# Minibinder mutations against a Mesorhizobium winged helix-turn-helix regulator

The starting design is a 93-residue minibinder that lays its β-sheet against a winged helix-turn-helix transcriptional regulator from an unclassified Mesorhizobium. Structures and changes in binding are all computed from predicted interfaces, not measured.

Target sequence: MLPCRICGRSTVVALAEEDRSEKLPSYAASAAGLLAAMGNEKRLLSLFIMAKGEIRVRDLAFRVGLSQPALSQHLVMLRKFDLVAKRRERNTTFYSCTDRALKLIQLLERWVENDMLSDLNP

Starting binder: NKLIEAAEKAVSNEPDYEIVGKREYSGDGMFEFTLRSKESGREIAVVANTETNQLGFAIEDDDDEYVFVKIDSDNLEEQIERALRRFLELIEQ

Predicted structure:
């Protein structure tokens, strides 16, 4: 049985060919992966730092308290979800936030602020 | 953790390198070994990541020499030993 876009699924697939309904499981898995990639304090701190400007990988490692090898493990995770961009100049590697990461960071900041406001007594 | 234990055994068994540092990043699920070549004094890092079940290999002071190997659950020590030897062969000229 092939995907409904290309044909080859069972006859029940005709009902599942509704424009984008069969893609919901894939969308949910992707979103869960993205949230998991952001669900680490060092990865979030790294994103906040990179949101303020491009930074050398060495300087980022120092600021977040990691060795470069340990930071690289986090950066691979962030790159997998298109949250950071890598640029190499000679023997120096730079990282910056993607537009996607900037938008997500802004959303997170607003949620935290709203949560803090709701904790205040009226 | 089985990955970290297997990694430690594998790096300890490498005859041409000695462990000169260990560092745990418990909040990140990572454990890092620093190895030094007995012959050249070159230092490499081996990072076991329990969040991703991956090993990372790097030459110290080199931004771009970082190799990732995904490790499955079977024969962890042997897989890590093979991955380490492969990395060492690539960097030893």

The sheet covers the target helix bearing P69, A70, Q73 and H74. On one side, binder loop residues D28 and E51 reach target N40, K42 and R43. On the other, binder D63 and D64 meet target strand residues, including R88 and T93. Each trial mutates the reference, meaning the best binder so far.

## Trial 1: R23L/D28G/D63T

Binder R23 hydrogen-bonds to the backbone of target G65. D28 bonds to target N40 and H74 and rests against K42, while D63 bonds to target Q68 and the T93 backbone and touches V57. With all three replaced, predicted affinity falls sharply. The variant has no reliable pose, so the loss cannot be traced to any one mutation.

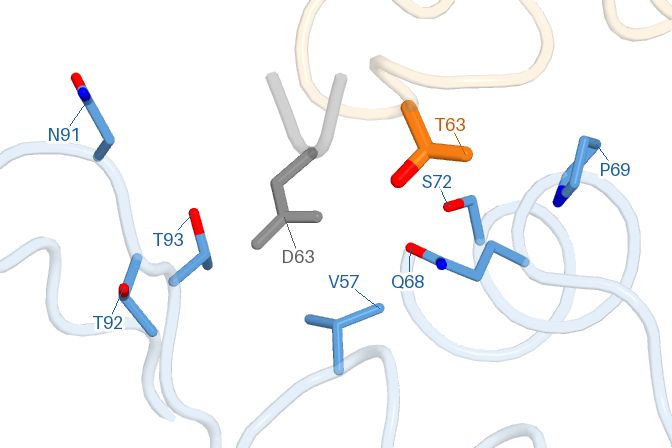
D63T near target V57, Q68 and T93, with the old side chain gray, the new one orange and target residues blue. Each close-up shows one of several predicted models, with close polar atoms joined by dashes; the text goes by what most predictions agree on, which may be fewer bonds.

## Trial 2: D28S/F68H

Serine shortens binder D28, the partner of target N40 and H74, and histidine replaces F68, which lies against target Q73 and V76. The pair is predicted to be deleterious. Its placement is uncertain, though serine may be too short to keep the aspartate's bonds.

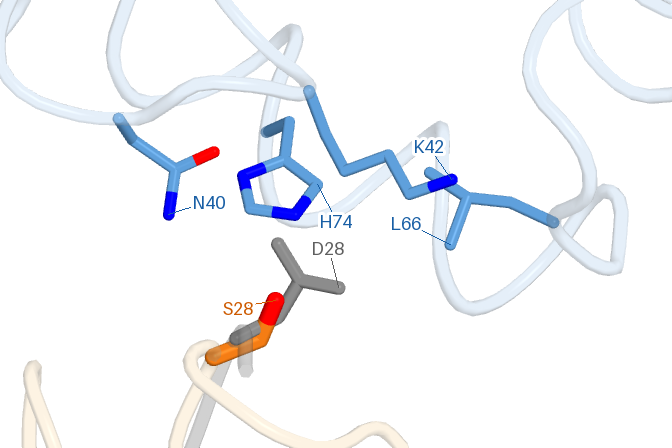
D28S beside target N40, K42 and H74.

## Trial 3: T52F/F68S

Binder T52, in a loop, only grazes target Q73 and M77, while F68 covers Q73 and V76. The variant is predicted to bind more tightly and becomes the reference.

F52 packs against target A36, R43 and M77, and S68 hydrogen-bonds to Q73 while still touching V76. Binder Q54 also bonds to Q73, although R23 and V47 lose hydrogen bonds. The ring probably covers exposed nonpolar surface while serine suits the glutamine's amide, but their shares cannot be separated.

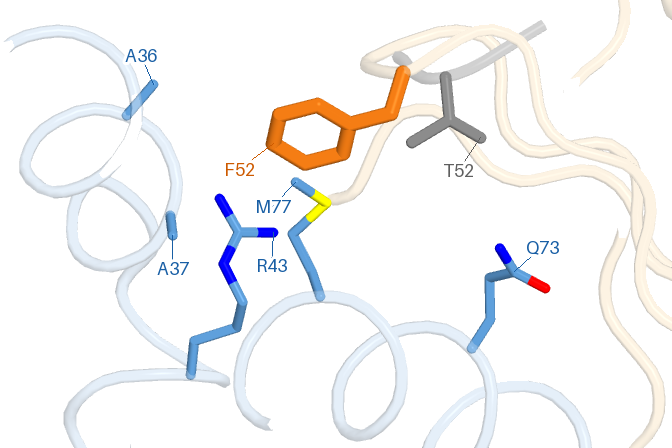
T52F with target A36, R43 and M77.

## Trial 4: M30Q/E51R

Binder M30 sits against target A70, Q73 and H74, and E51 forms a salt bridge with target R43. Predicted affinity is much lower after these mutations. Q30 bonds to Q73 and the A70 backbone but leaves H74, and R51 merely brushes target N40. The new hydrogen bonds apparently cannot repay the lost packing and charge pairing.

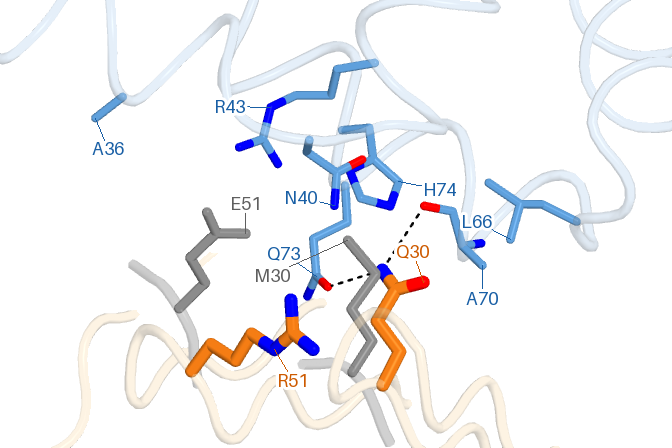
M30Q and E51R among target N40, R43, A70, Q73 and H74.

## Trial 5: N49F/E51R/F52W

Binder N49 touches target Q73, E51 pairs with R43, and F52 covers A36, R43 and M77. This variant is predicted to bind far more weakly. F49 and W52 both find packing around target M77, but R51 puts a positive charge close to R43, and binder D28, Q54 and S68 lose hydrogen bonds. Repulsion and crowding are both plausible causes.

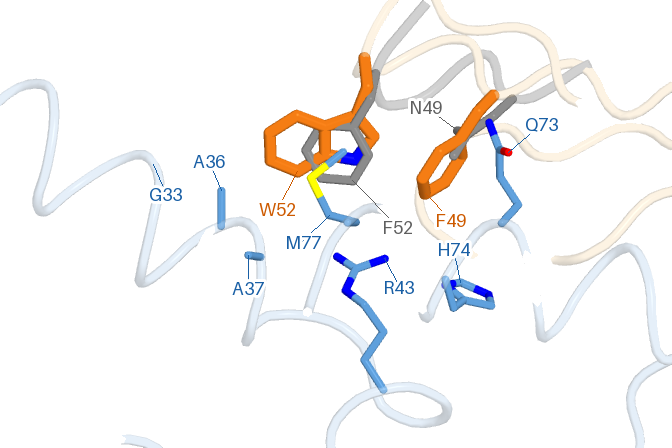
F52W and N49F near target A36, R43, Q73 and M77.

## Trial 6: N49D

Binder N49, on the third strand, lies against target Q73. Predicted affinity rises with aspartate, and the mutation is carried forward. D49 keeps the packing and adds a hydrogen bond to Q73. Its carboxylate is probably a better acceptor for the glutamine's amide, at almost no change in size.

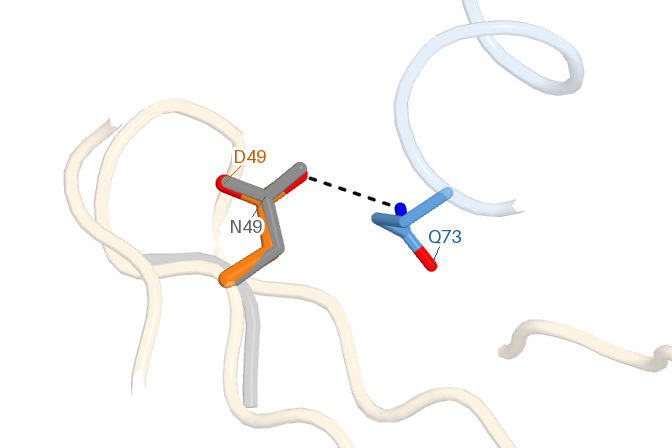
N49D next to target Q73.

## Trial 7: D28E/E51Q/E60L

Binder D28 engages target N40, K42 and H74, E51 pairs with R43, and E60 has no consistent partner. The combination is predicted to be neutral, so the reference stays. E28 preserves the aspartate's contacts, Q51 hydrogen-bonds to R43, and L60 reaches target P69. The added packing may offset the loss of the salt bridge.

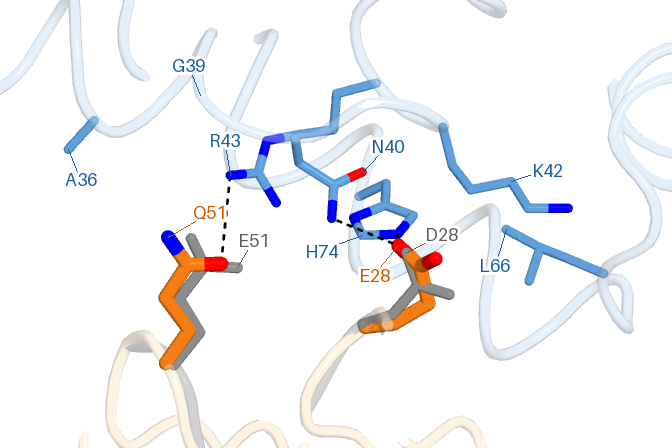
D28E and E51Q with target N40, K42, R43 and H74.

## Trial 8: S68R

Binder S68, on the fifth strand, hydrogen-bonds to target Q73 and touches V76. Arginine here is predicted to be strongly deleterious. It keeps the V76 contact but not the bond, and binder V47 and E32 lose packing on target Q73 and P69. The long, charged side chain seems to disturb the sheet's fit on the helix.

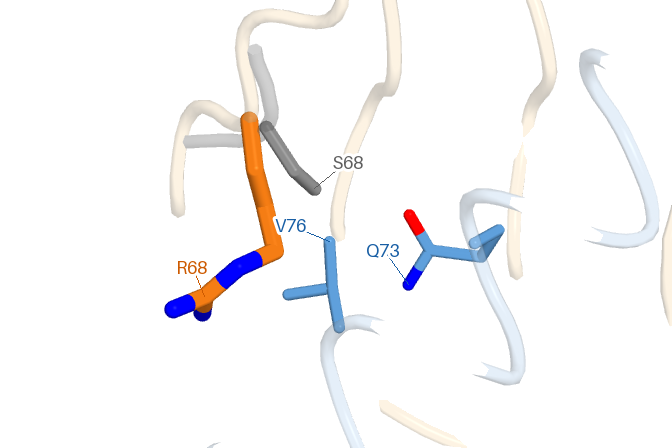
S68R beside target Q73 and V76.

## Trial 9: Y66T

Binder Y66 stretches from a loop along target P69, S72, Q73 and V76, bonding to Q73. With threonine, predicted affinity is lower. T66 hydrogen-bonds to S72 and Q73 but no longer reaches V76, and binder D49 loses its hold on Q73. The ring's broad coverage appears to be worth more than the added polar contacts.

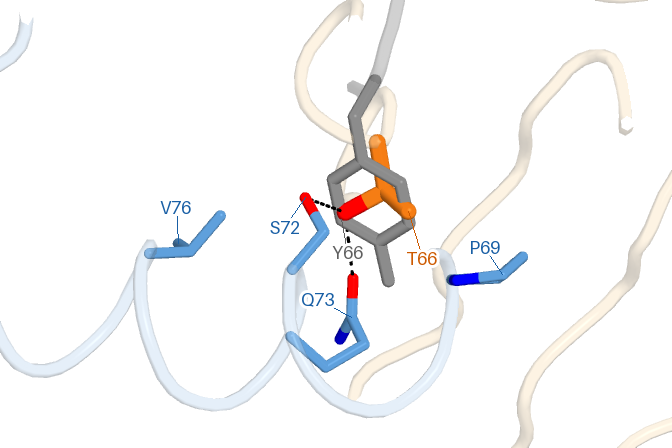
Y66T along target P69, S72, Q73 and V76.

## Trial 10: M30N

Asparagine replaces binder M30, which rests on target A70, Q73 and H74 from the second strand. Predicted affinity falls steeply, and the model cannot place the variant with confidence. A short, polar side chain presumably cannot supply methionine's nonpolar packing, a reading that also fits M30Q.

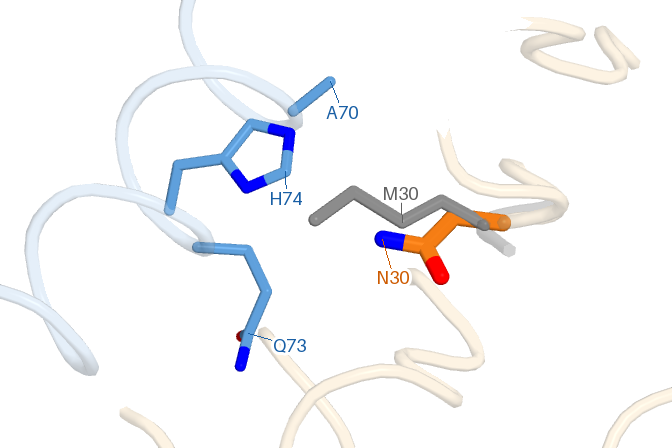
M30N, overlaid on the reference pose, with target A70, Q73 and H74.

## Trial 11: R23E/F52K/S68D

Binder R23 now only skims target S67, F52 covers A36, R43 and M77, and S68 bonds to Q73. The variant is predicted to bind much more weakly. With no dependable pose the cause is open, though lysine would trade a nonpolar ring for a positive charge near target R43.

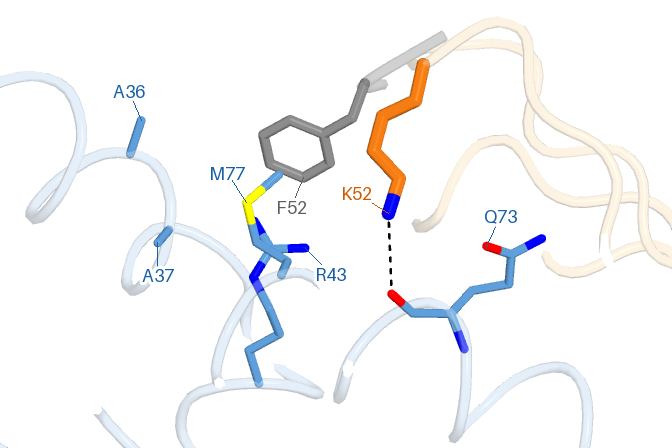
F52K near target A36, R43 and M77.

## Trial 12: D28E/D49N/Q54K

Binder D28 bonds to target N40 and H74, D49 bonds to Q73, and Q54 lies at the fringe of Q73 and M77. Predicted affinity is far lower for this set. E28 retains its hydrogen bonds, but N49 and K54 make only glancing contact, and binder S68 loses its bond to Q73. Weaker bonding around Q73 is a likely contributor.

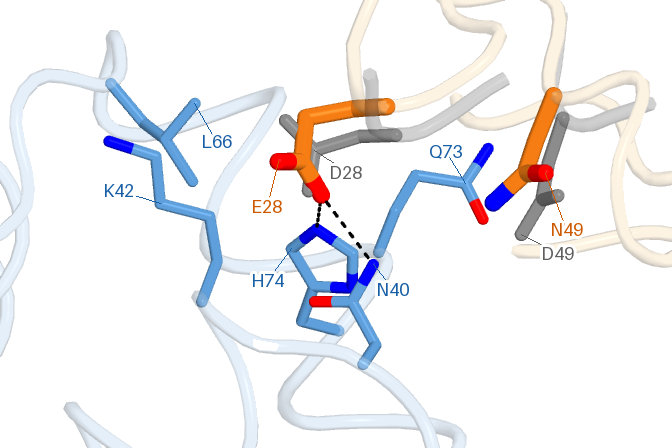
D28E and D49N with target N40, K42, Q73 and H74.

## Trial 13: R23L/D49N/G56A

Binder R23 and G56 make slight contact with target S67 and Q73, respectively, while D49 bonds to Q73. Together the mutations are predicted to be highly deleterious. A56 packs against Q73, but N49 loses the bond and L23 has no lasting partner. Binder Y25 and A58 also lose contacts along target L66, S67 and P69, suggesting that the added methyl group may displace the sheet.

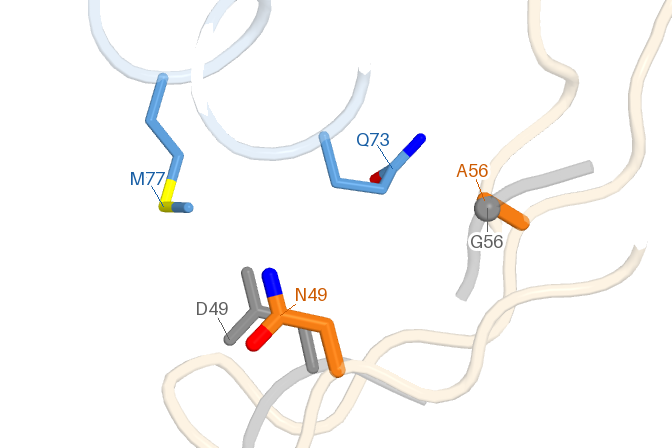
D49N and G56A near target Q73 and M77.

## Trial 14: D49F/E51S/D63T

Binder D49 bonds to target Q73, E51 pairs with target R43, and D63 now pairs with target R58 and bonds to Q68. Removing the three acids makes predicted affinity fall a long way. F49 packs on Q73 and M77 and T63 on Q68, while S51 has no regular contact. Packing seems a poor substitute for these salt bridges and hydrogen bonds.

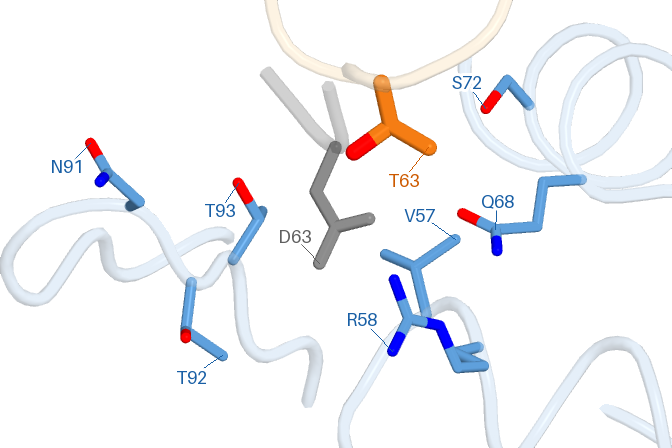
D63T among target R58, Q68 and T93.

## Trial 15: E51Q/F52N/Y66M

Binder E51 and F52 both contact target R43, F52 also covers A36 and M77, and Y66 spans the helix from P69 to V76. Predicted affinity is considerably lower. Q51 loses R43, N52 keeps only M77, and M66 keeps only P69 and S72. Shrinking both aromatic contacts while losing the salt bridge probably explains the drop.

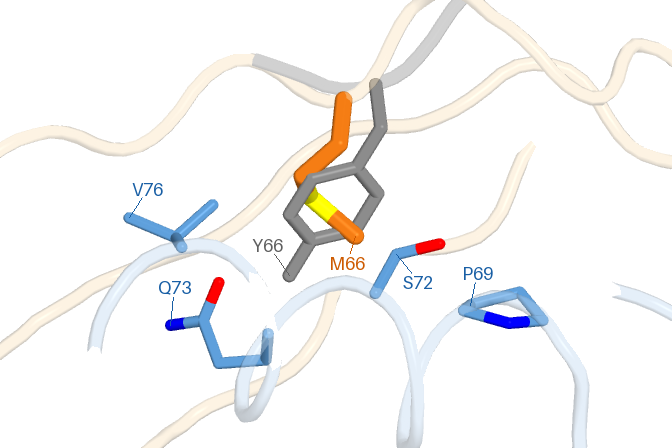
Y66M against target P69, S72, Q73 and V76.

## Trial 16: D28E/A58Q/E60L

Binder D28 engages target N40, K42 and H74, A58 touches target P69, and E60 lacks a stable contact. Predicted affinity is higher, and all three mutations enter the reference.

E28 keeps the same partners, while Q58 and L60 only brush the helix around P69. Elsewhere, binder Q54 packs on target M77 and binder D63 forms a salt bridge with R88. The mutated residues' own contacts do not explain the gain. Relative to trial 7, this variant keeps E51 and adds Q58, and either difference could matter.

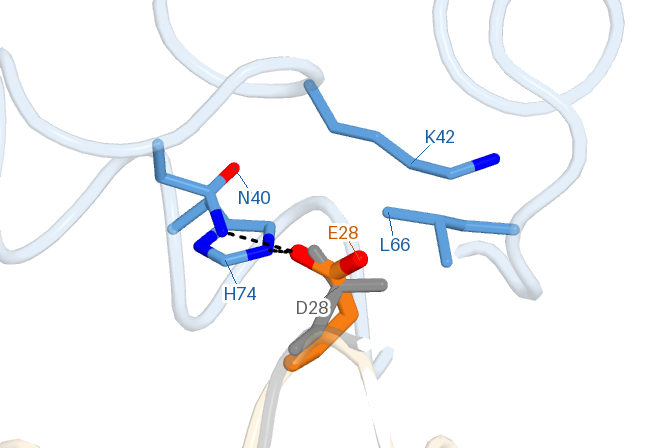
D28E with target N40, K42 and H74.

## Trial 17: Y25R/D62N

Binder Y25, on the first strand, packs against target L66, S67 and A70 and bonds to the S67 backbone. D62 only grazes target N91. The pair is predicted to bind far more weakly, and no trustworthy pose emerges. Losing the tyrosine is the likelier cause given its contacts, but it is not tested alone.

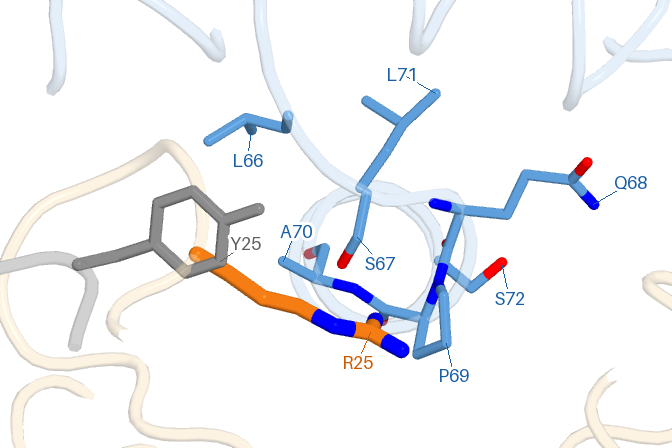
Y25R, overlaid on the reference pose, near target L66, S67 and A70.

## Trial 18: D49T/F52M

Binder D49 bonds to and packs against target Q73, and F52 lies on R43 and M77. Predicted affinity falls markedly. T49 keeps the bond without the packing, M52 touches only M77, and binder Q54 leaves M77. Both replacements cover less of the target, which may account for the loss.

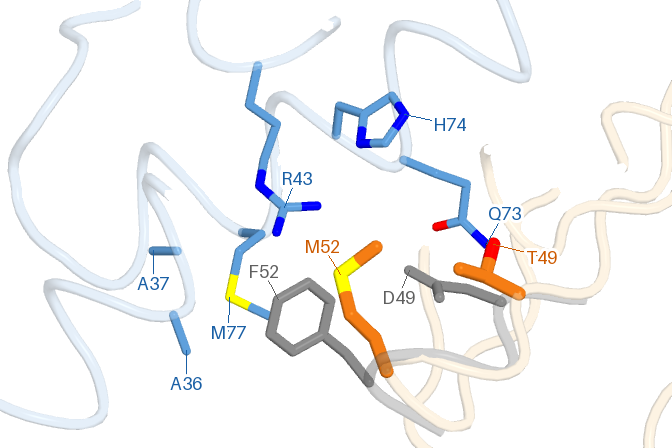
F52M and D49T near target R43, Q73 and M77.

## Trial 19: G56H

Binder G56, on the fourth strand, makes marginal contact with target Q73. Histidine is predicted to be severely deleterious. It packs on target P69, S72 and Q73 and bonds to Q73, yet binder V47 and Q54 lose packing and D63 loses its salt bridge. As may happen with G56A, a side chain here seems to push its neighbors off the target.

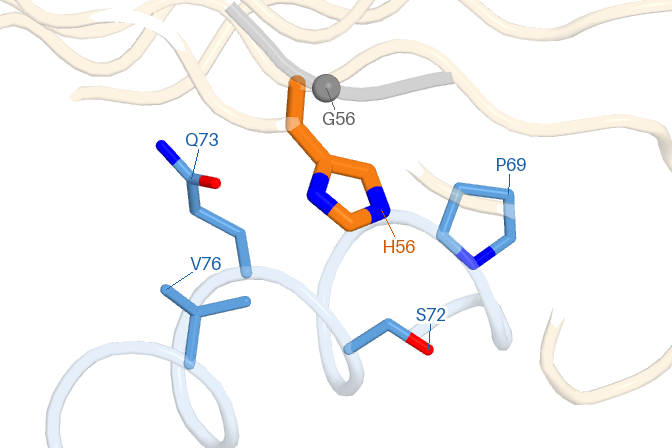
G56H facing target P69, S72, Q73 and V76.

## The final design

The best design comes from trial 16 and carries D28E/N49D/T52F/A58Q/E60L/F68S. Its interface is modelled with confidence, and its predicted affinity is much higher than the starting design's.

Final binder: NKLIEAAEKAVSNEPDYEIVGKREYSGEGMFEFTLRSKESGREIAVVADTEFNQLGFQILDDDDEYVSVKIDSDNLEEQIERALRRFLELIEQ

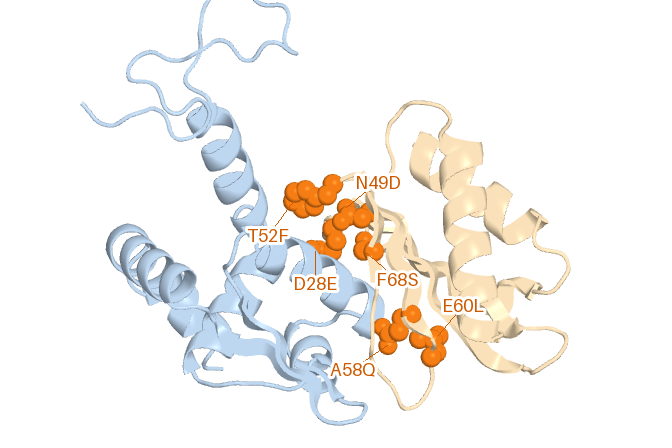
The final complex, with the target pale blue, the binder pale orange and side chains that differ from the start as orange spheres.

## What this target wants from a binder

The predictions favor a sheet fitted closely to the target helix from P69 to M77. Single mutations support methionine at binder position 30, tyrosine at 66 and glycine at 56. They also support compact hydrogen-bonding partners for target Q73: aspartate over asparagine at 49, and serine over arginine at 68.

Evidence from combined mutations favors tyrosine at binder position 25, against target L66, S67 and A70, and phenylalanine at 52, against R43 and M77. It also favors acids around the edge: aspartate or glutamate at 28 for target N40 and H74, glutamate at 51 for R43, and aspartate at 63 near the target's arginines. Binder E32, A45, V47 and D64 contribute contacts but are untested.

The predictions argue against positive charge near target R43, polar replacements for binder M30, loss of the aromatic side chains at 25, 52 and 66, and added bulk at 56. A new contact is not enough in itself, since several variants gain one while loosening the surrounding interface and are predicted to bind more weakly.